Engineer: The target is a DUF1311 domain-containing protein from Dyella choica.

Target sequence: MFRKSSLVFSATLCIAAFTASAQESAQFSKCLDQAAGASGKMLECHKTEVGRWDPRLNAAYQTLLHRYKDKQRAQLQQEQRAWLKHHLSETHRLAAQPEDIGDAAFLQSESFELDDLITRTLALEKLVNQK

Starting minibinder: MKKVEIELENGEPVELEVFIIAGMEIFRFTDGNYSVDFVVHEDSDDGTVVLYVFNGTELREFEVDINVEDFKEKIKELLFELR

The two are predicted to dock like this:
Amino acid sequence: MFRKSSLVFSATLCIAAFTASAQESAQFSKCLDQAAGASGKMLECHKTEVGRWDPRLNAAYQTLLHRYKDKQRAQLQQEQRAWLKHHLSETHRLAAQPEDIGDAAFLQSESFELDDLITRTLALEKLVNQK
Amino acid sequence: MKKVEIELENGEPVELEVFIIAGMEIFRFTDGNYSVDFVVHEDSDDGTVVLYVFNGTELREFEVDINVEDFKEKIKELLFELR
């Protein structure tokens, strides 16, 4: 007589789900829907959305730059330059993928560009709102 | 998108795309084999310029110790050397 103790350990995939910190606009979502999978139109959607986020990043960066002094200001400047270097490196790397996937490489590159820009913007805006 | 034309030392005109990312002004030259981004960091009192050269496989960074007013002449020199 044995009591049934089934502890089936299903492999629990511990995905740290980063909620996509990307908060694309409703206009971006509509643009992608209207593109209906046409890669050229999807590229334009990404470019337009980048244009919405870039001013926000610049505004947040400038606010912190003028608020911070001495070492804190120098550290912010250094971090922003490092961010841009990584941003450009990955954007170029993804666009240059060797498998000749055509517009898919550019779409991956544009998706990274937008997501990285949004992520950086939100990170700096969080600092703007502290204190 | 804004474009700027410059003339190399041999008289050849080249066009650069001008755009802004995160408040940094970027002058981009593309030749079919590589892309060069000349980045003006607006957060610098002296206008630090950084070159990002992508050759189809890797991105290399070069810091140039010049002010922004000498920037166009430096671009001409560096593009001439890269070609």
């Amino acid at each position: 007589m044995f009591r049934k103790s089934s502890l089936v350990f299903s492999a629990t995939l511990c995905i740290a789900a980063f909620t996509a910190s990307a908060q694309e606009s409703a206009q971006f979502s509509k643009c992608l829907d209207q593109a209906a999978g046409a890669s050229g139109k999807m590229l334009e959607c990404h470019k337009t959305e980048v244009g919405r986020w870039d001013p926000r990043l610049n505004a947040a960066y400038q606010t912190l730059l003028h608020r911070y002094k001495d070492k804190q200001r120098a550290q912010l400047q250094q971090e922003q330059r490092a961010w841009l270097k990584h941003h450009l490196s990955e954007t170029h790397r993804l666009a240059a993928q060797p498998e000749d996937i055509g517009d898919a490489a550019f779409l991956q590159s544009e998706s990274f560009e937008l997501d990285d820009l949004i992520t950086r913007t939100l990170a700096l805006e969080k600092l703007v709102n502290q204190k | 998108m804004k474009k700027v034309e410059i003339e190399l030392e041999n008289g050849e005109p080249v066009e650069l795309e001008v755009f802004i990312i995160a408040g940094m002004e970027i002058f981009r030259f593309t030749d079919g084999n590589y892309s060069v981004d000349f980045v003006v960091h607006e957060d610098s009192d002296d206008g630090t310029v950084v070159l990002y050269v992508f050759n189809g496989t890797e991105l290399r960074e070069f810091e140039v110790d010049i002010n922004v007013e000498d920037f166009k002449e430096k671009i001409k020199e560096l593009l001439f050397e890269l070609r």

Analyst: All the structures and binding effects discussed here are computed rather than measured.

Engineer: What does Asp43Asn do to the binder?

Analyst: It is predicted to destabilize the complex. Asp43, in a binder loop, hydrogen-bonds to the target's Tyr61, packs against Gln77 and forms a salt bridge with Arg81. Asparagine keeps the size but drops the charge, so losing that salt bridge is a plausible cause. The candidate has no reliable pose to check this against, and the starting design remains the parent.

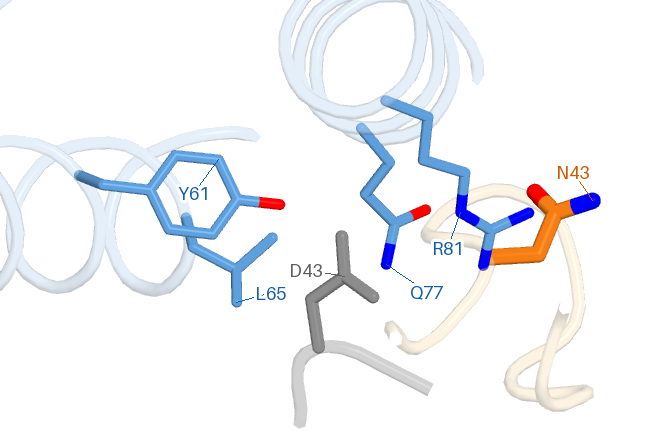
Asp43Asn laid onto the parent's pose near target Tyr61, Leu65, Gln77 and Arg81, with the old side chain gray, the new one orange and target residues blue. Dashes in these pictures mark polar contacts in a single prediction; the text goes by what most predictions agree on, which may be fewer bonds.

Engineer: And Glu42Gln, next door?

Analyst: That candidate ranks worse than the parent. The binder's Glu42 hydrogen-bonds to the target's Gln62. Glutamine could in principle do the same, which suggests the negative charge matters, but the modelled placement is too uncertain to show how.

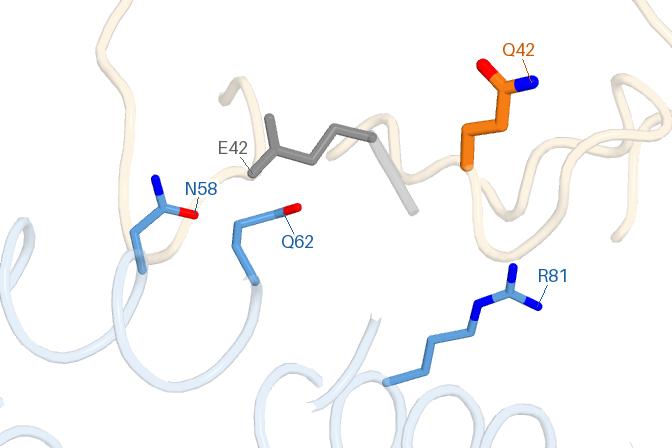
Glu42Gln overlaid on the parent's pose, with target Asn58, Gln62 and Arg81.

Engineer: What about a hydrophobic residue there, Glu42Leu?

Analyst: It is expected to be a weaker binder. Leucine has neither the charge nor a side chain that can hydrogen-bond to the target's Gln62. Again no dependable pose emerges, though both replacements are consistent with a preference for an acid here. Glu42 stays.

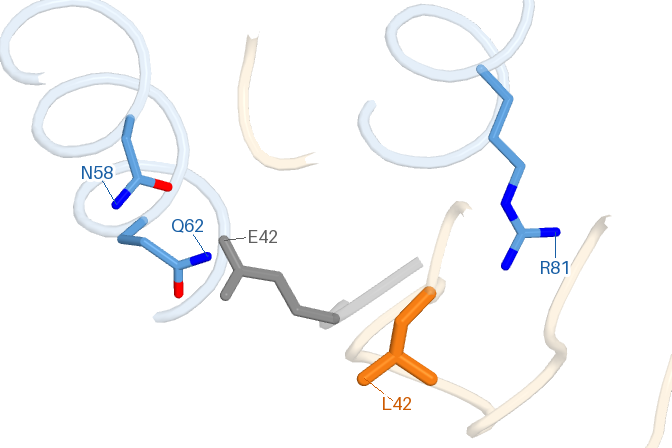
Glu42Leu overlaid on the parent's pose, beside target Asn58, Gln62 and Arg81.

Engineer: How does Phe54Trp fare?

Analyst: It comes out ahead in the prediction and becomes the parent. On the binder's fifth strand, Phe54 packs against the target's His92. Tryptophan keeps that contact and reaches Arg93 as well. Its larger ring probably helps by covering more of this target helix, since flat aromatic faces suit both histidine and arginine.

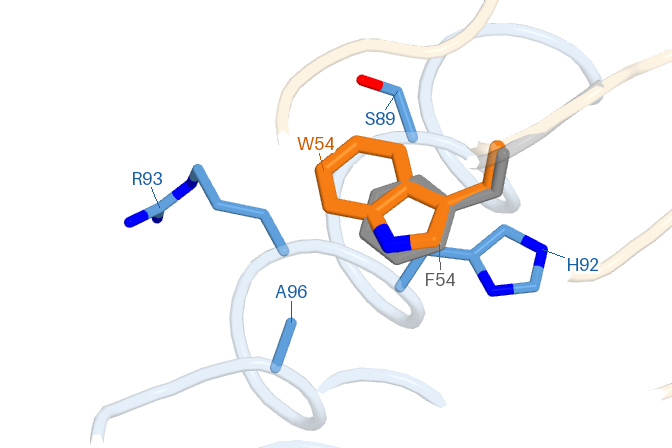
Phe54Trp with target Ser89, His92, Arg93 and Ala96.

Engineer: What happens with Asp43His?

Analyst: The candidate is predicted to bind worse, so it is dropped. In the current parent, Asp43 packs against and hydrogen-bonds to the target's Tyr61, and has a backbone hydrogen bond with Gln77. Histidine yields no trustworthy pose. Like asparagine, it removes a negative charge near the target's Arg81, which may be their shared problem.

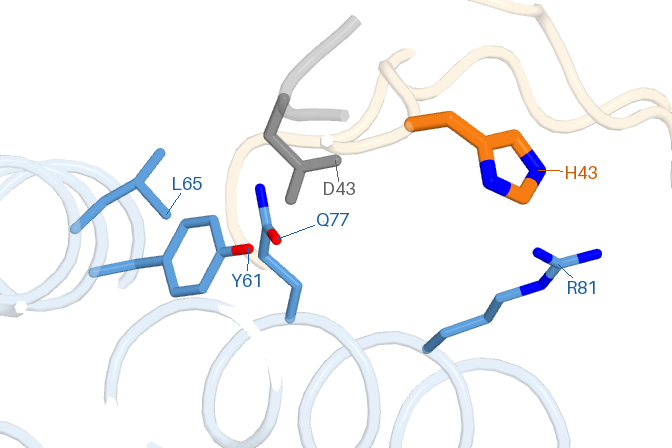
Asp43His laid onto the parent's pose, among target Tyr61, Leu65, Gln77 and Arg81.

Engineer: And Glu61Pro?

Analyst: It ranks far worse. Glu61, on the binder's sixth strand, lies against the target's Lys85 and forms a salt bridge with it. Proline removes the charge, and it also lacks the backbone NH used in strand pairing. Either could hurt, and the unresolved pose cannot separate a lost contact from a distorted sheet.

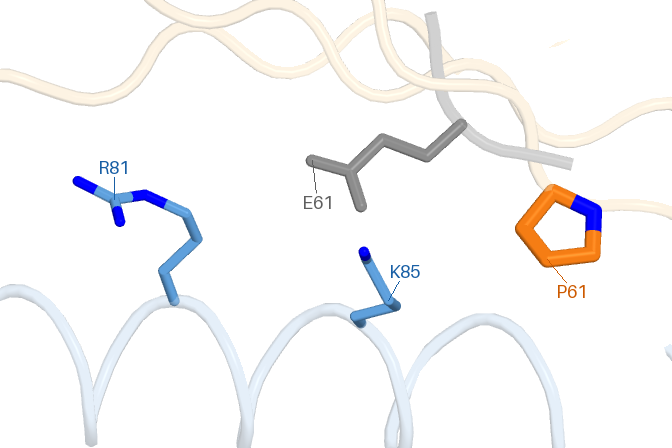
Glu61Pro with target Arg81 and Lys85.

Engineer: What does Leu59Arg do on that same strand?

Analyst: It comes out behind in the prediction. The binder's Leu59 rests against the target's Lys85, Leu88 and Ser89. Arginine would bring a positive charge close to Lys85 and replace a compact hydrophobic group with a flexible one. That is only a chemical inference, because the candidate cannot be placed with confidence.

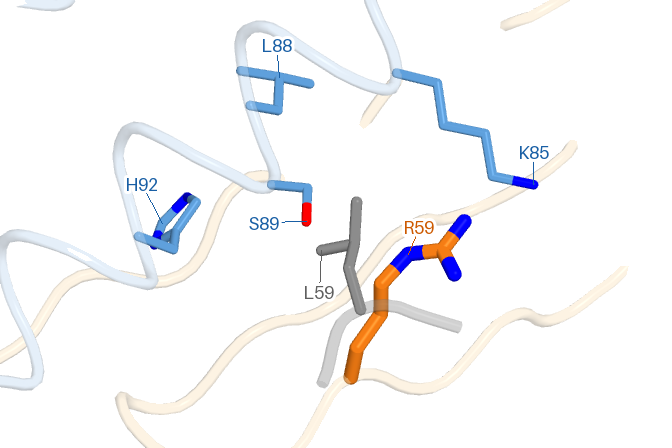
Leu59Arg with target Lys85, Leu88, Ser89 and His92.

Engineer: How about Met24Phe?

Analyst: This mutation is predicted to stabilize the complex, and it joins Trp54 in the new parent. Met24, on the binder's third strand, touches the target's Leu84. Phenylalanine holds that contact and adds Gln80, so a broader, more rigid hydrophobic surface seems to fit well. Elsewhere, the binder's Glu63 gains a salt bridge with the target's Arg81.

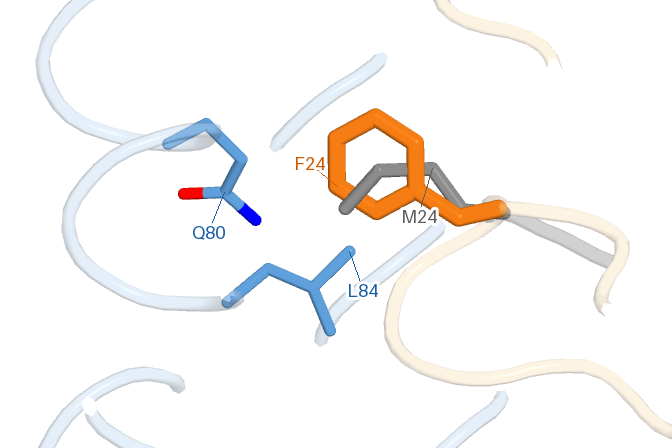
Met24Phe beside target Gln80 and Leu84.

Engineer: What is the result for Gly23Asn, in the loop just before it?

Analyst: It is expected to be a weaker binder than the parent. The binder's Gly23 only grazes the target's Asn58. Asparagine makes a backbone hydrogen bond there, packs against Tyr61 and hydrogen-bonds to Gln62. Meanwhile, binder Leu59 loses target Lys85, and the Glu63 salt bridge disappears. The local gains evidently do not pay off, perhaps because the loop needs glycine's backbone freedom.

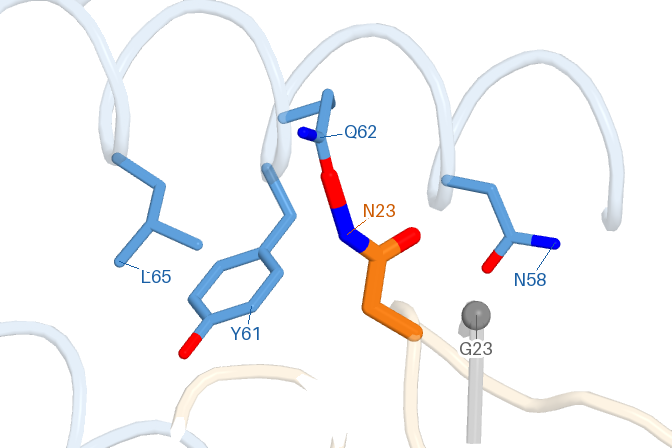
Gly23Asn with target Asn58, Tyr61, Gln62 and Leu65.

Engineer: Val50Glu would put an acid near the target's Arg81. How does it do?

Analyst: It ranks worse. Val50, on the binder's fifth strand, only brushes Arg81, and glutamate forms no lasting contact with the target at all. Binder Phe24 picks up Arg81, but the Leu59 contact with target Lys85 and the Glu63 salt bridge are lost. The mutation may give up a good strand-forming residue without earning a charge pair in return.

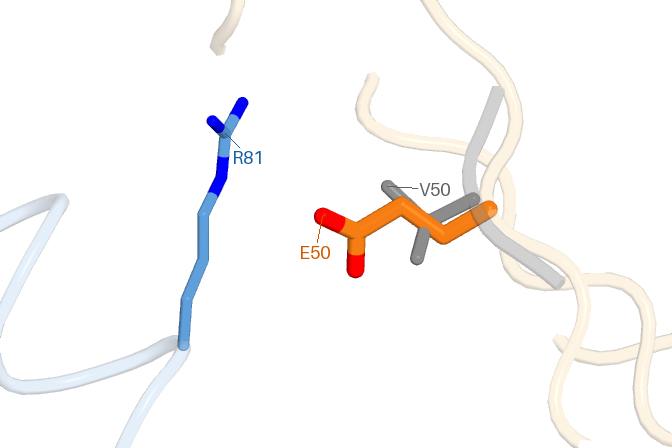
Val50Glu near target Arg81.

Engineer: And Asp37Ala?

Analyst: The predicted binding is much worse. In the parent, Asp37 on the fourth strand has only marginal contact with the target's Leu88, and alanine has no steady partner. Binder residues 22 to 24 gain contacts, while Ile21 loses target His87, Ala22 loses its backbone hydrogen bond to target Asp54, and the Glu63 bridge goes. The local contacts don't explain so large a drop, although Asp37 does hydrogen-bond to target His92 in the starting design.

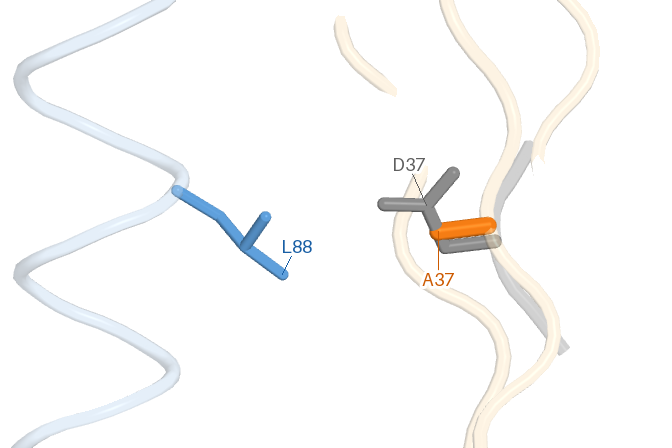
Asp37Ala with target Leu88.

Engineer: What about His41Ala, further along that strand?

Analyst: It falls far behind the parent in the prediction. The binder's His41 packs against the target's Arg81, and alanine is too short to keep hold of it. Binder Phe24 now touches Arg81, while Glu63 loses its bridge to that residue. The histidine ring appears to provide support that Phe24 cannot replace.

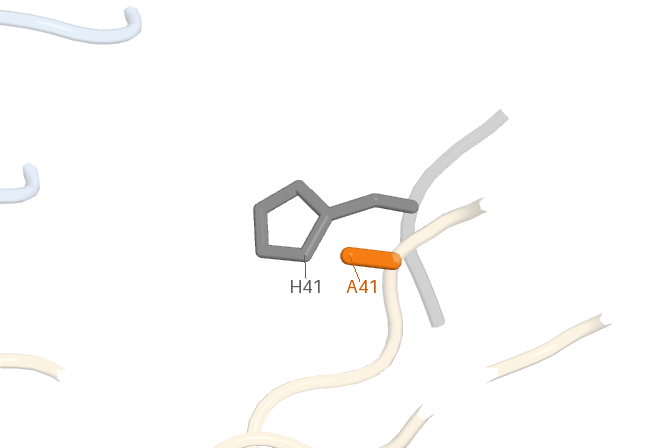
His41Ala with the old binder laid onto the new pose, where no target residue is close enough to be drawn.

Engineer: How does Phe24Gln compare?

Analyst: It is predicted to destabilize the complex substantially. Glutamine still touches the target's Leu84 but loses Gln80, and its polar amide is a poor match for leucine. Binder Asp37 gains a hydrogen bond to target His92, while the Leu59 contact with target Lys85 and the Glu63 bridge drop out. Together with methionine, this suggests that position 24 rewards hydrophobic bulk.

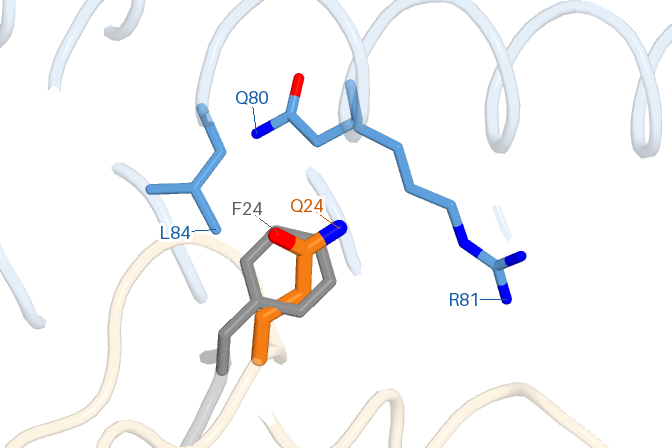
Phe24Gln with target Gln80, Arg81 and Leu84.

Engineer: What does Leu59Thr give?

Analyst: A much weaker binder is expected. Threonine packs against and hydrogen-bonds to the target's Ser89, but gives up leucine's contacts with Lys85 and Leu88. Binder Gly23, Phe24 and Asp37 gain contacts, while Ile21 loses target His87 and the Glu63 bridge breaks. The new hydrogen bonds apparently cannot make up for the reduced hydrophobic coverage.

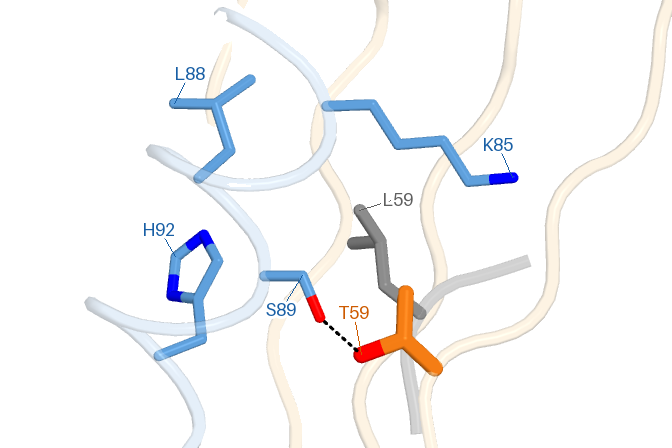
Leu59Thr alongside target Lys85, Leu88, Ser89 and His92.

Engineer: And His41Gly?

Analyst: It ranks far below the parent. Glycine keeps only a faint contact with the target's Arg81, and the binder's Glu63 bridge is lost again. Glycine may also loosen the strand, but alanine fares badly too, so the missing histidine side chain is the simpler explanation.

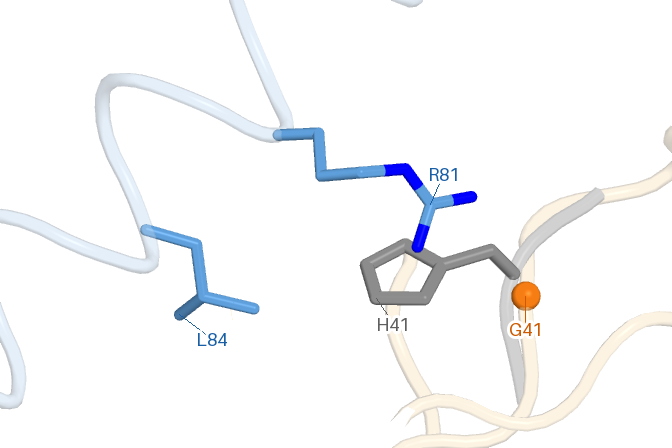
His41Gly with target Arg81 and Leu84.

Engineer: What happens with Leu59Tyr?

Analyst: It is predicted to bind better and is carried forward. Tyrosine keeps the target's Leu88 and Ser89 and trades Lys85 for His92. The ring probably supplies a broad packing surface that threonine and arginine cannot.

Elsewhere, binder Phe24 gains target Arg81, Ile26 gains target Leu88, and Arg28 hydrogen-bonds to target His92. Binder Tyr52 loses Leu88, Glu61 stops packing against target Lys85, and the Glu63 bridge goes. Since that bridge vanishes here too, its loss alone is unlikely to explain the earlier setbacks.

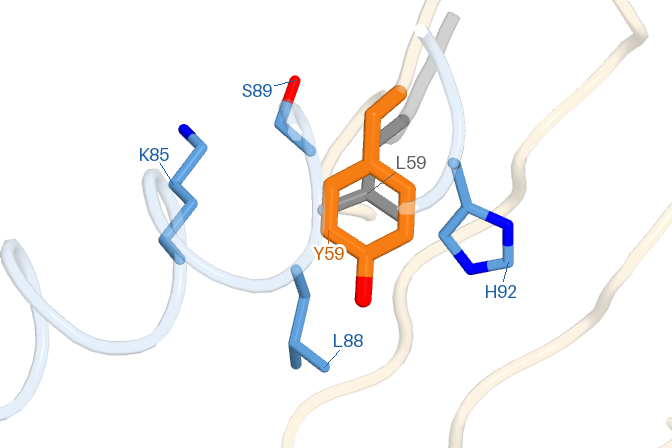
Leu59Tyr with target Lys85, Leu88, Ser89 and His92.

Engineer: Which design is the best overall?

Analyst: The one carrying Met24Phe/Phe54Trp/Leu59Tyr. It ranks far better than the start, and its interface is predicted with confidence.

Final sequence: MKKVEIELENGEPVELEVFIIAGFEIFRFTDGNYSVDFVVHEDSDDGTVVLYVWNGTEYREFEVDINVEDFKEKIKELLFELR

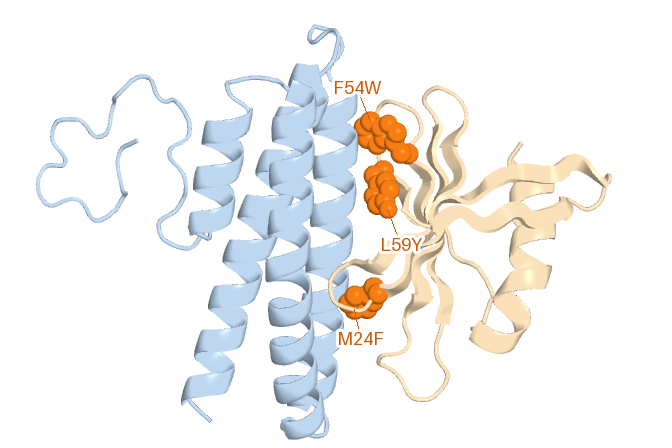
The whole final complex, with the target pale blue, the binder pale orange and the side chains that differ from the start as orange spheres.

Engineer: So what does this target want from a binder?

Analyst: The predictions favor large aromatic side chains laid against its helical surface. Binder Phe24 covers target Gln80, Arg81 and Leu84. Tyr59 covers target Leu88, Ser89 and His92, and Trp54 continues over His92, Arg93 and Ala96. Binder Ile21, Ile26 and Tyr52 add packing, though they were not varied.

Around that packing, the predictions favor keeping the binder's polar residues. His41 and Asp43 engage target Arg81, with Asp43 also holding Tyr61 and Gln77. Glu61 pairs with target Lys85, and Asp37 hydrogen-bonds to target His92. Glu42, Gly23 and Val50 also outrank the replacements tried, although they make no notable contact in the final model.

They disfavor removing the acids at binder positions 37, 42 and 43, shrinking His41, or placing proline at 61. Glutamine at 24 and threonine or arginine at 59 also suit these packing sites poorly. Extra hydrogen bonds, as with Gly23Asn and Leu59Thr, do not by themselves improve predicted binding.